A nanobody against a Roseobacter Rap1a immunity protein

The binder covers a largely helical surface on a Rap1a immunity protein domain-containing protein from an unclassified Roseobacter. Leucines and isoleucines form a hydrophobic patch there, with charged side chains and short loops around it. The structures and the effects on binding described here all come from computer prediction, not from experiment.

Target sequence: MRVFIAATICVISYWTPNLTLSDTVMNARTLLDACTRVDIDWVNFCNGFMQAAHDQAVGLGLICVPSGTTRLELVETFDVLASRLIALEPTLGEEAGMDVAIIVLSDAYPCN

Starting nanobody: EVQLVESGGGLVQAGGSLRLSCVASGITISHPLMAWYRQPPGNERDWVATINFFFTRLADSVKGRFTVSRDNAKNTLYLQMNSLEPEDTATYYCWDLRSDIWGQGTLVTVSS

This is the structural model for those sequences.
Amino acid sequence: MRVFIAATICVISYWTPNLTLSDTVMNARTLLDACTRVDIDWVNFCNGFMQAAHDQAVGLGLICVPSGTTRLELVETFDVLASRLIALEPTLGEEAGMDVAIIVLSDAYPCN
Amino acid sequence: EVQLVESGGGLVQAGGSLRLSCVASGITISHPLMAWYRQPPGNERDWVATINFFFTRLADSVKGRFTVSRDNAKNTLYLQMNSLEPEDTATYYCWDLRSDIWGQGTLVTVSS
């Protein structure tokens, strides 16, 4: 008795907003929204984004992060400080997410 | 220990100019973000201008008339106000992201 395995067309559902890179530069409000989500695709995206923000800030000489600081700590710091900053000046939510991330991480991890 | 001191306010006729200064002490020269706010008599505090590592922003109501700048060697934030209007009458405050401190304010009165 031969079992025929029917080929199932896997419908790839796109359930992460803002996956297209051609629409806009990711702004700070959208980045903050992504970084407060709990699903793994957004967690991985945000960790990668904060690693990139950290690396650029180091290259610019704007940040001095203690040894052993994790990407999760950077994300948590971003979530707290960016939320506070945008609440005070909502128009910063429209600025590039990378710029706002570097600003708030520089505030949290100064080089003095 | 951290202090922000505004100065340069006063009485000026419409069409005139003033330059406000905010001197920061106890804060490093590398300030990730600083801002000017104003509180008109009997009203809420309104955002005026922001300066950070990457850009400056101005409220729509002051674009083309005001500019924001800073002198890192003097730890001083400036607001250049040109073509002043009676509606610009307010107490002007500087704010620093890192310390989350407001200055005492400097009064600007624009007479018609």

Numbering is sequential along each chain, not by an antibody scheme. At the outset, the binder's CDR2 phenylalanines F53, F54 and F55 spread over target L62, L92, I102 and I103. In CDR3, W95 and L97 meet target L85, while framework residues Y37 and W47 hydrogen-bond to the target's L88 backbone and E89. Substitutions are always in the binder, and each round is compared with the parent, the best design so far.

Round 1 makes N52S in CDR2 and R98K in CDR3, and predicted affinity rises. The smaller serine still lies against target I103. Lysine gives up the arginine's contact with target P110 but adds a hydrogen bond to the D107 backbone, and binder F55 now reaches I103. Either substitution could be responsible, and both carry forward.

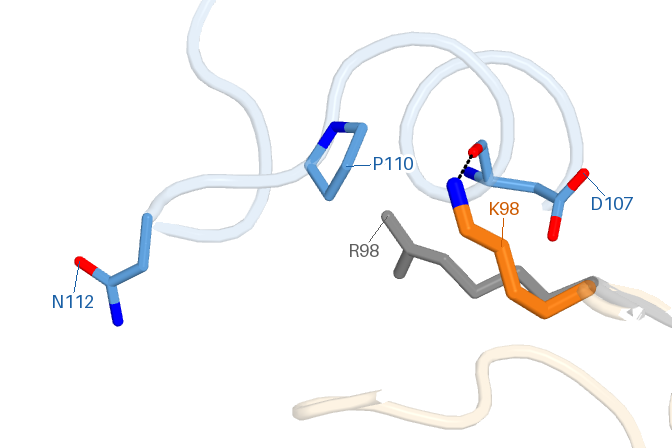
R98K beside target D107, P110 and N112, with the old side chain gray, the new one orange and target residues blue. Only one of the repeated predictions is pictured each time, with dashes for its possible hydrogen bonds; a bond that most other predictions lack is treated as absent in the text.

Round 2 tries F55R and R57L in CDR2, and modelled engagement falls far below the parent's. No reliable pose emerges. The parent's F55 lies across target L92, E95, D99 and I103, and R57 forms a salt bridge with E95. Putting a charge on a partly hydrophobic surface while removing that bridge plausibly costs twice.

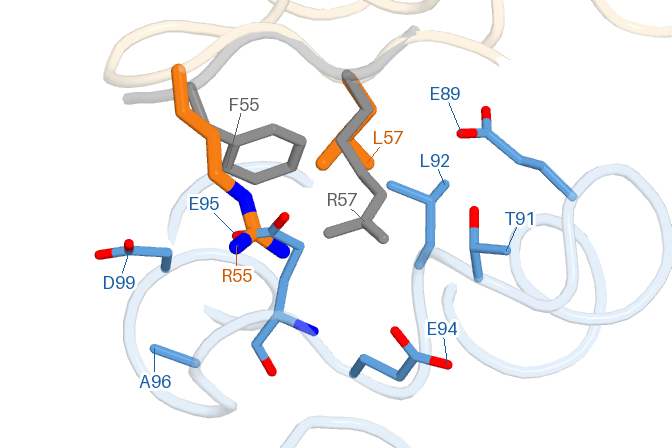
F55R and R57L laid onto the parent's pose, near target E89, L92, E95 and D99.

In round 3, F55I with CDR3's S99T and D100N is predicted to reduce affinity sharply. The model cannot place this variant with confidence. Isoleucine has less reach than the ring, and asparagine cannot keep D100's salt bridge to target R84, while binder S99 has no steady contact to lose. The blame cannot be divided.

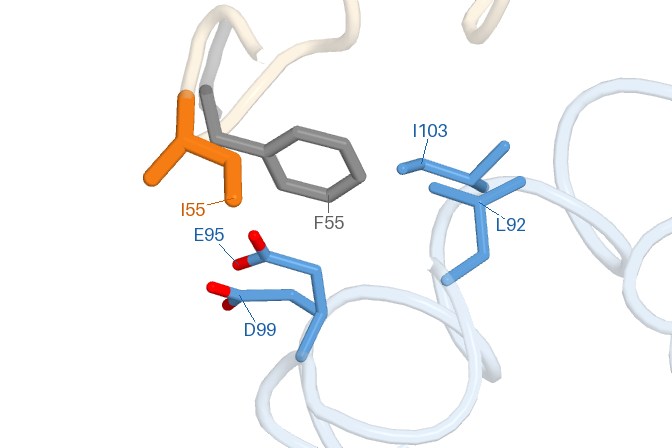
F55I laid onto the parent's pose, with target L92, E95, D99 and I103.

With F54L and F55Y in round 4, much predicted affinity is lost. Leucine keeps target L62 and I103 but lets go of L60, D99 and I102, and tyrosine holds only I103. Binder P32 also leaves the target. New backbone hydrogen bonds from L33 and Y37 apparently cannot make up for the thinner packing.

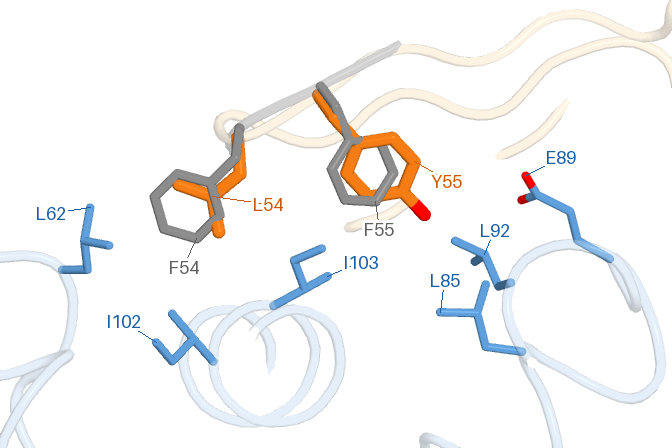
F54L and F55Y, with the parent laid onto the new pose, near target L62, L92, I102 and I103.

Round 5 combines CDR1's H31T with F54L and D100N, and modelled engagement is comparable to the parent's. Position 31 has no steady contact either way. Leucine keeps target D99, I102 and I103 while losing L60 and L62, and asparagine drops the R84 salt bridge. Gains by binder Y37 and F53 may compensate. The parent stays.

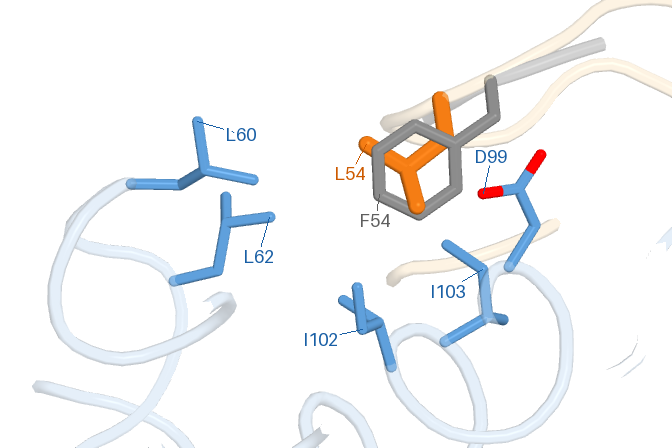
F54L among target L60, L62, D99, I102 and I103.

Round 6 brings T50I, F55L and L97T, a set computed to lower affinity greatly. There is no trustworthy pose to inspect. Isoleucine cannot make T50's hydrogen bond to target E89, leucine replaces a broad ring, and threonine offers less hydrophobic surface where L97 meets target D107. Any of these could matter.

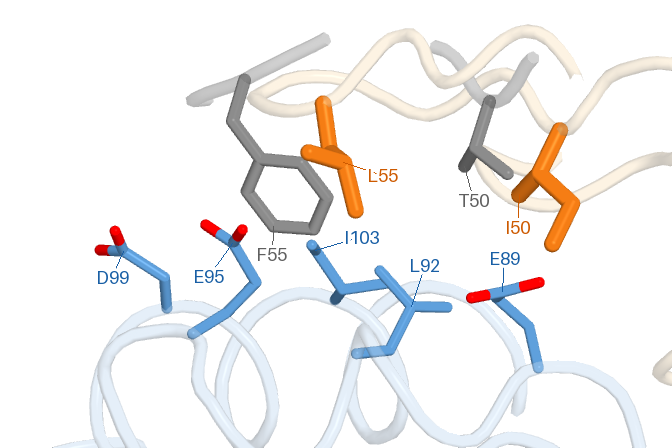
F55L and T50I near target E89, L92, E95, D99 and I103.

Round 7 introduces H31T, P32R and S99T, and predicted affinity increases. The new side chains only graze the target, T31 and R32 at D107 and T99 at R84, and the proline's packing on I103 and S106 is gone. However, the backbone of binder L33 now hydrogen-bonds to D107, Y37 bonds to the L88 backbone, and F54 reaches S106. Removing proline may let CDR1 settle differently, though that is not tested alone. This becomes the parent.

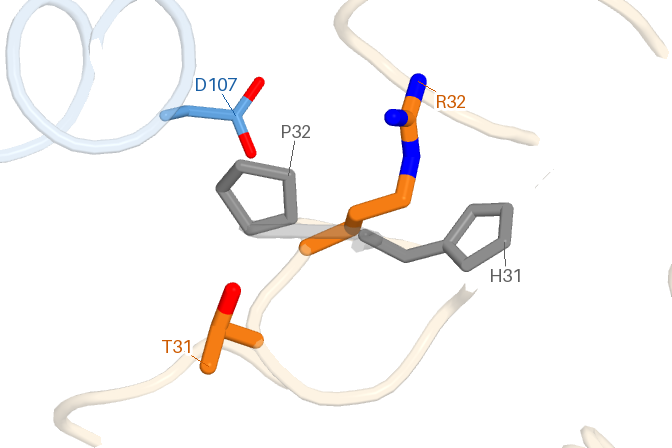
P32R and H31T beside target D107, with the previous parent laid onto the new pose.

In round 8, F55I, L58Y and D100N improve modelled engagement. In this parent F55 touches only target I103, a contact isoleucine preserves. Y58 has no steady contact, and N100 stays against R84 without the salt bridge. Binder L97 gains target D107, while T50 loses its bond to E89, so the contacts do not readily explain the gain. F55I and D100N also appear in round 3, which suggests their effect depends on the surrounding sequence. All three are kept.

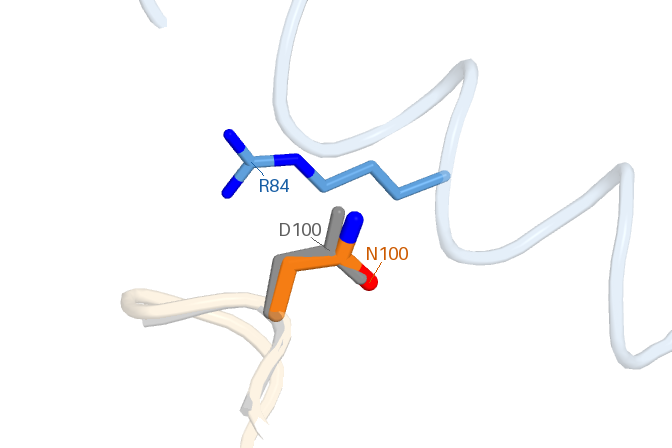
D100N beside target R84.

Round 9 pairs S30R in CDR1 with F54L, and the change is predicted to reduce affinity. Arginine merely brushes target N112. Leucine retains L62 and I103 but loses the ring's contacts with I102 and S106, a possible source of the drop.

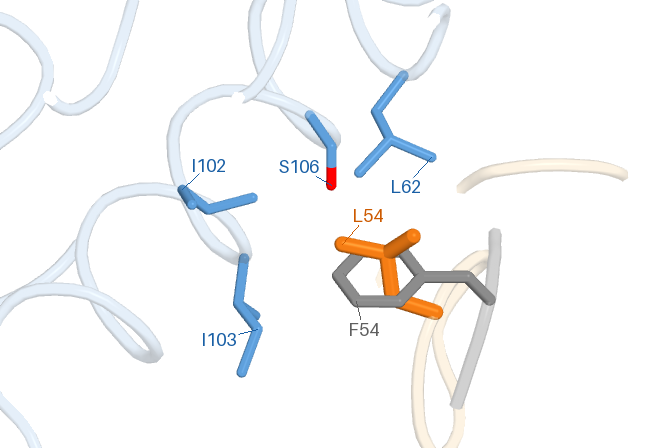
F54L with target L62, I102, I103 and S106.

With S30R, F54L and T56L in round 10, predicted affinity is neither gained nor lost. L54 again holds only target L62 and I103, and neither R30 nor L56 makes steady contact. T56L is the only difference from round 9, so its help appears indirect: binder T50 regains its bond to E89, F53 reaches S106, and K98 reaches A108. The parent stays.

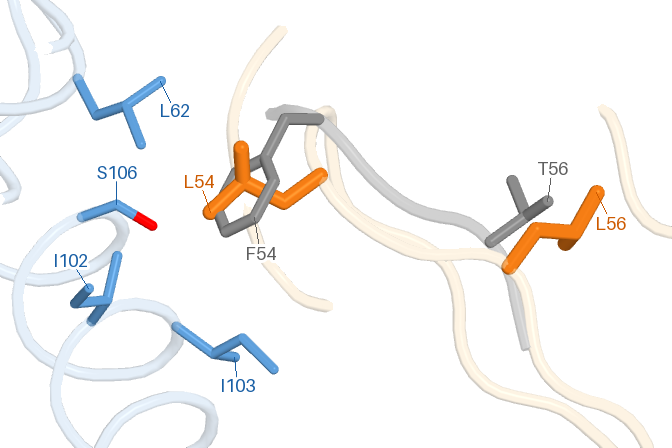
F54L and T56L near target L62, I102, I103 and S106.

Round 11 makes L97I and K98R in CDR3, and modelled engagement weakens. Isoleucine keeps target L81 and the backbone hydrogen bond to R84 but no longer packs against R84 or D107, perhaps because it branches closer to the backbone. Arginine adds a salt bridge to D107, yet the pair still trails the parent.

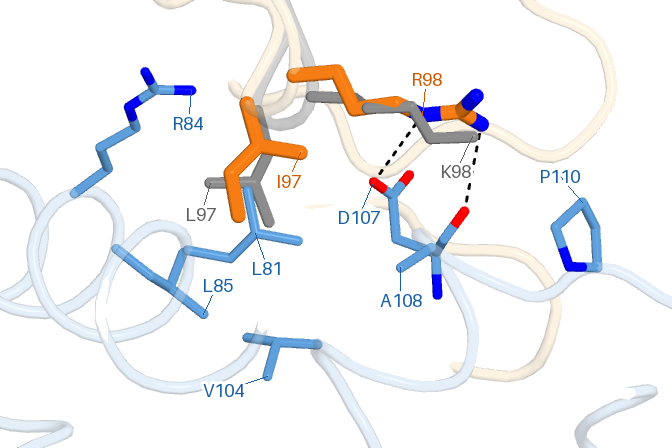
L97I and K98R among target L81, R84, L85 and D107.

In round 12, F54Y, W95F and K98N are computed to cut affinity severely. The pose becomes uncertain. Tyrosine brings a hydroxyl to a mostly hydrophobic site, and phenylalanine shrinks the ring covering target R84, L85 and L88. Asparagine is probably too short for lysine's bond to the D107 backbone.

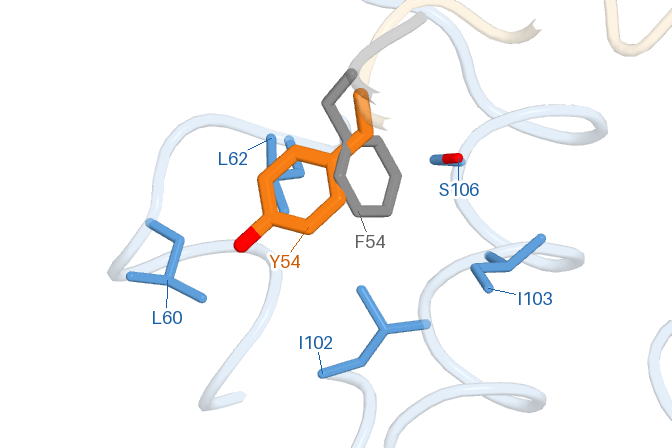
F54Y laid onto the parent's pose, with target L60, L62, I102, I103 and S106.

With T50A and L97F in round 13, predicted affinity drops steeply. No dependable complex results. T50 only skims target E89 in the parent, so I would suspect the phenylalanine, which may be too bulky for leucine's place between L81, R84 and D107.

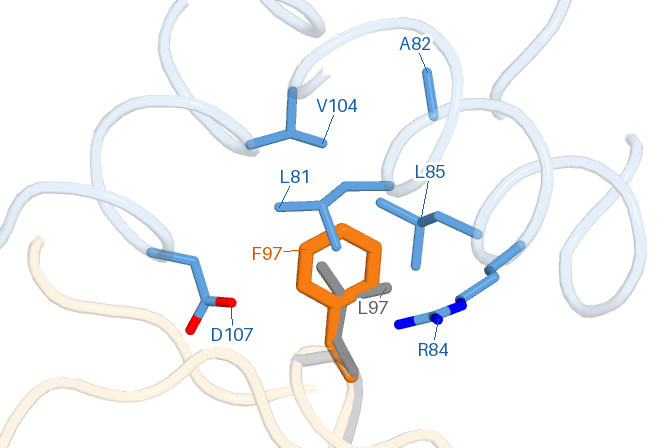
L97F laid onto the parent's pose, with target L81, R84, L85 and D107.

Round 14 tries T31V, L33I and I55T, and modelled engagement is greatly reduced. The binder adopts a different pose. Position 33 leaves target L85 and D107 for D99 and I103, losing its backbone hydrogen bond. V31 lands on L62, and T55 trades I103 for A96 and a hydrogen bond to D99. These contacts seem a poor replacement for the original ones.

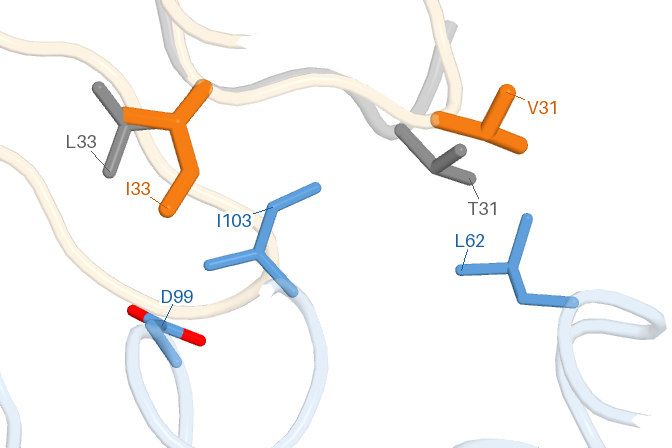
L33I and T31V near target L62, D99 and I103, with the parent laid onto the new pose.

In round 15, T31N, F54I and N100D are neutral for predicted affinity. Isoleucine keeps the ring's contacts with target L62, I102, I103 and S106, suggesting that aromaticity is dispensable here. N31 grazes D107, D100 rests on R84 without a salt bridge, and binder L97 loses D107. The parent stays.

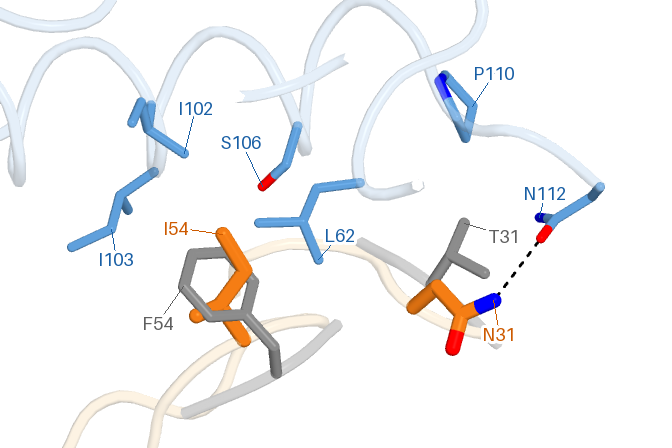
F54I and T31N near target L62, I102, I103, S106 and P110.

With T31S, F53W and N100Q in round 16, predicted affinity suffers heavily. The model finds no convincing placement. Position 31 is peripheral in the parent, but F53 sits on target L62 and N100 on R84. Larger side chains may crowd either spot.

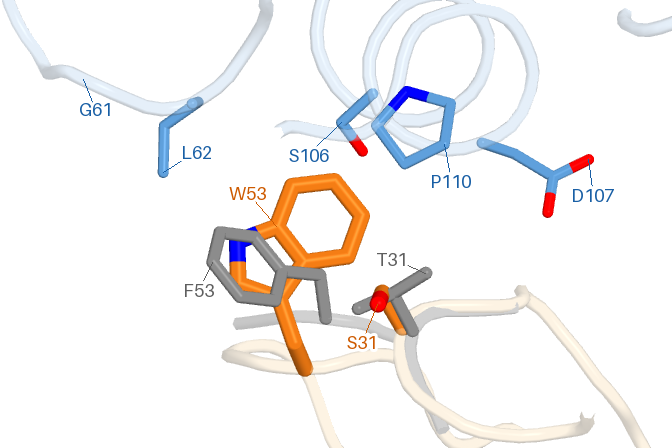
F53W and T31S laid onto the parent's pose, near target G61, L62, D107 and P110.

Round 17 makes R32N, K98R and N100D, and modelled engagement declines. N32 grazes target D107 as the arginine does, R98 forms a salt bridge with D107, and D100 forms one with R84. The contacts do not explain the loss, although K98R is shared with round 11.

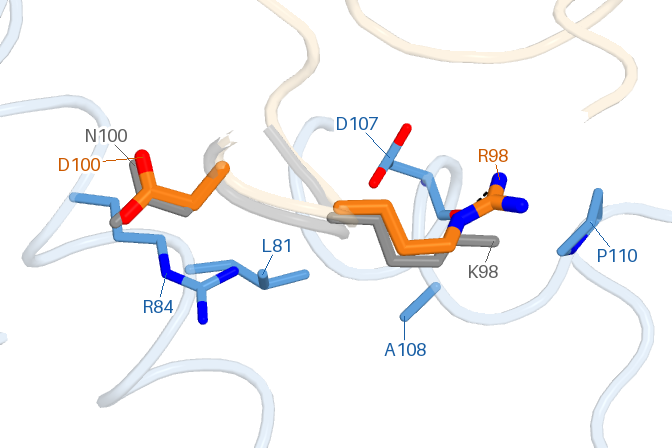
K98R and N100D near target L81, R84, D107 and P110.

In round 18, W95F and L97F are predicted to lower affinity drastically. The binder has no well-defined pose. A smaller ring over target L85 and L88 and a bulkier one by L81 probably spoil the fit to this helix, consistent with rounds 12 and 13.

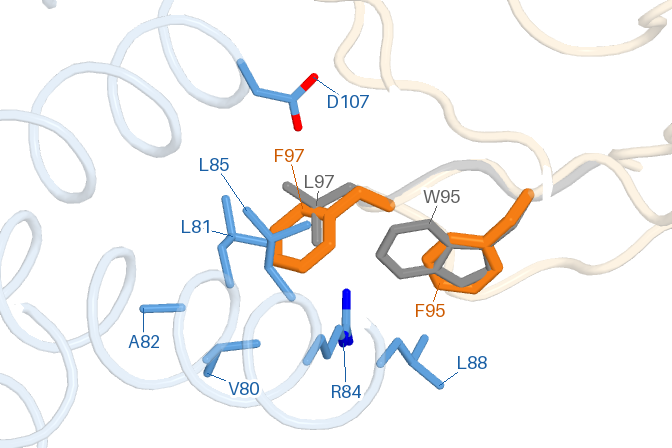
L97F and W95F laid onto the parent's pose, with target L81, R84, L85 and L88.

The best design is the one from round 8, carrying H31T, P32R, N52S, F55I, L58Y, R98K, S99T and D100N. Its interface is modelled with confidence, and its predicted binding is far better than the starting design's.

Final nanobody: EVQLVESGGGLVQAGGSLRLSCVASGITISTRLMAWYRQPPGNERDWVATISFFITRYADSVKGRFTVSRDNAKNTLYLQMNSLEPEDTATYYCWDLKTNIWGQGTLVTVSS

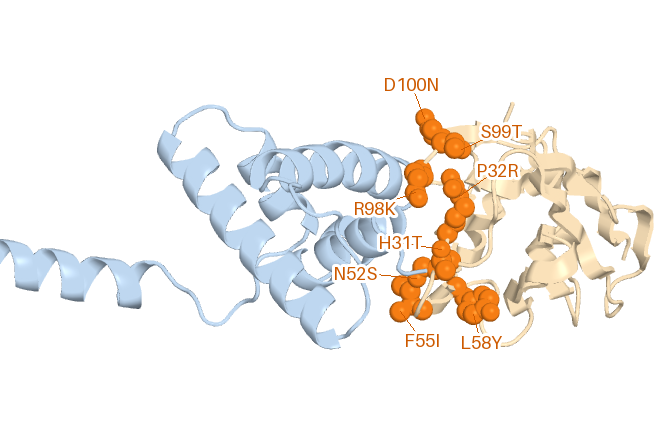
The final complex, with the target pale blue, the binder pale orange and side chains that differ from the start as orange spheres.

The predictions favor well-fitted hydrophobic packing on this target, supported by backbone hydrogen bonds. The helix bearing target L81, R84, L85 and L88 wants tryptophan at binder position 95 and leucine at 97; every variant altering either fares worse, though always alongside other substitutions. Target L62, I102, I103 and S106 are covered by F53, a phenylalanine or perhaps isoleucine at 54, and, in the final background, isoleucine at 55. Target D107 is held by the L33 backbone and by K98, which is preferred to arginine. Framework Y37 and W47, with R57, secure the edge at target L88 and E89.

The predictions argue against bulkier rings at 53 and 97, polar side chains at 54 and 55, and disturbing L33. Added salt bridges to target D107 or R84 bring no predicted gain in the combinations tried, and a neutral asparagine serves at position 100.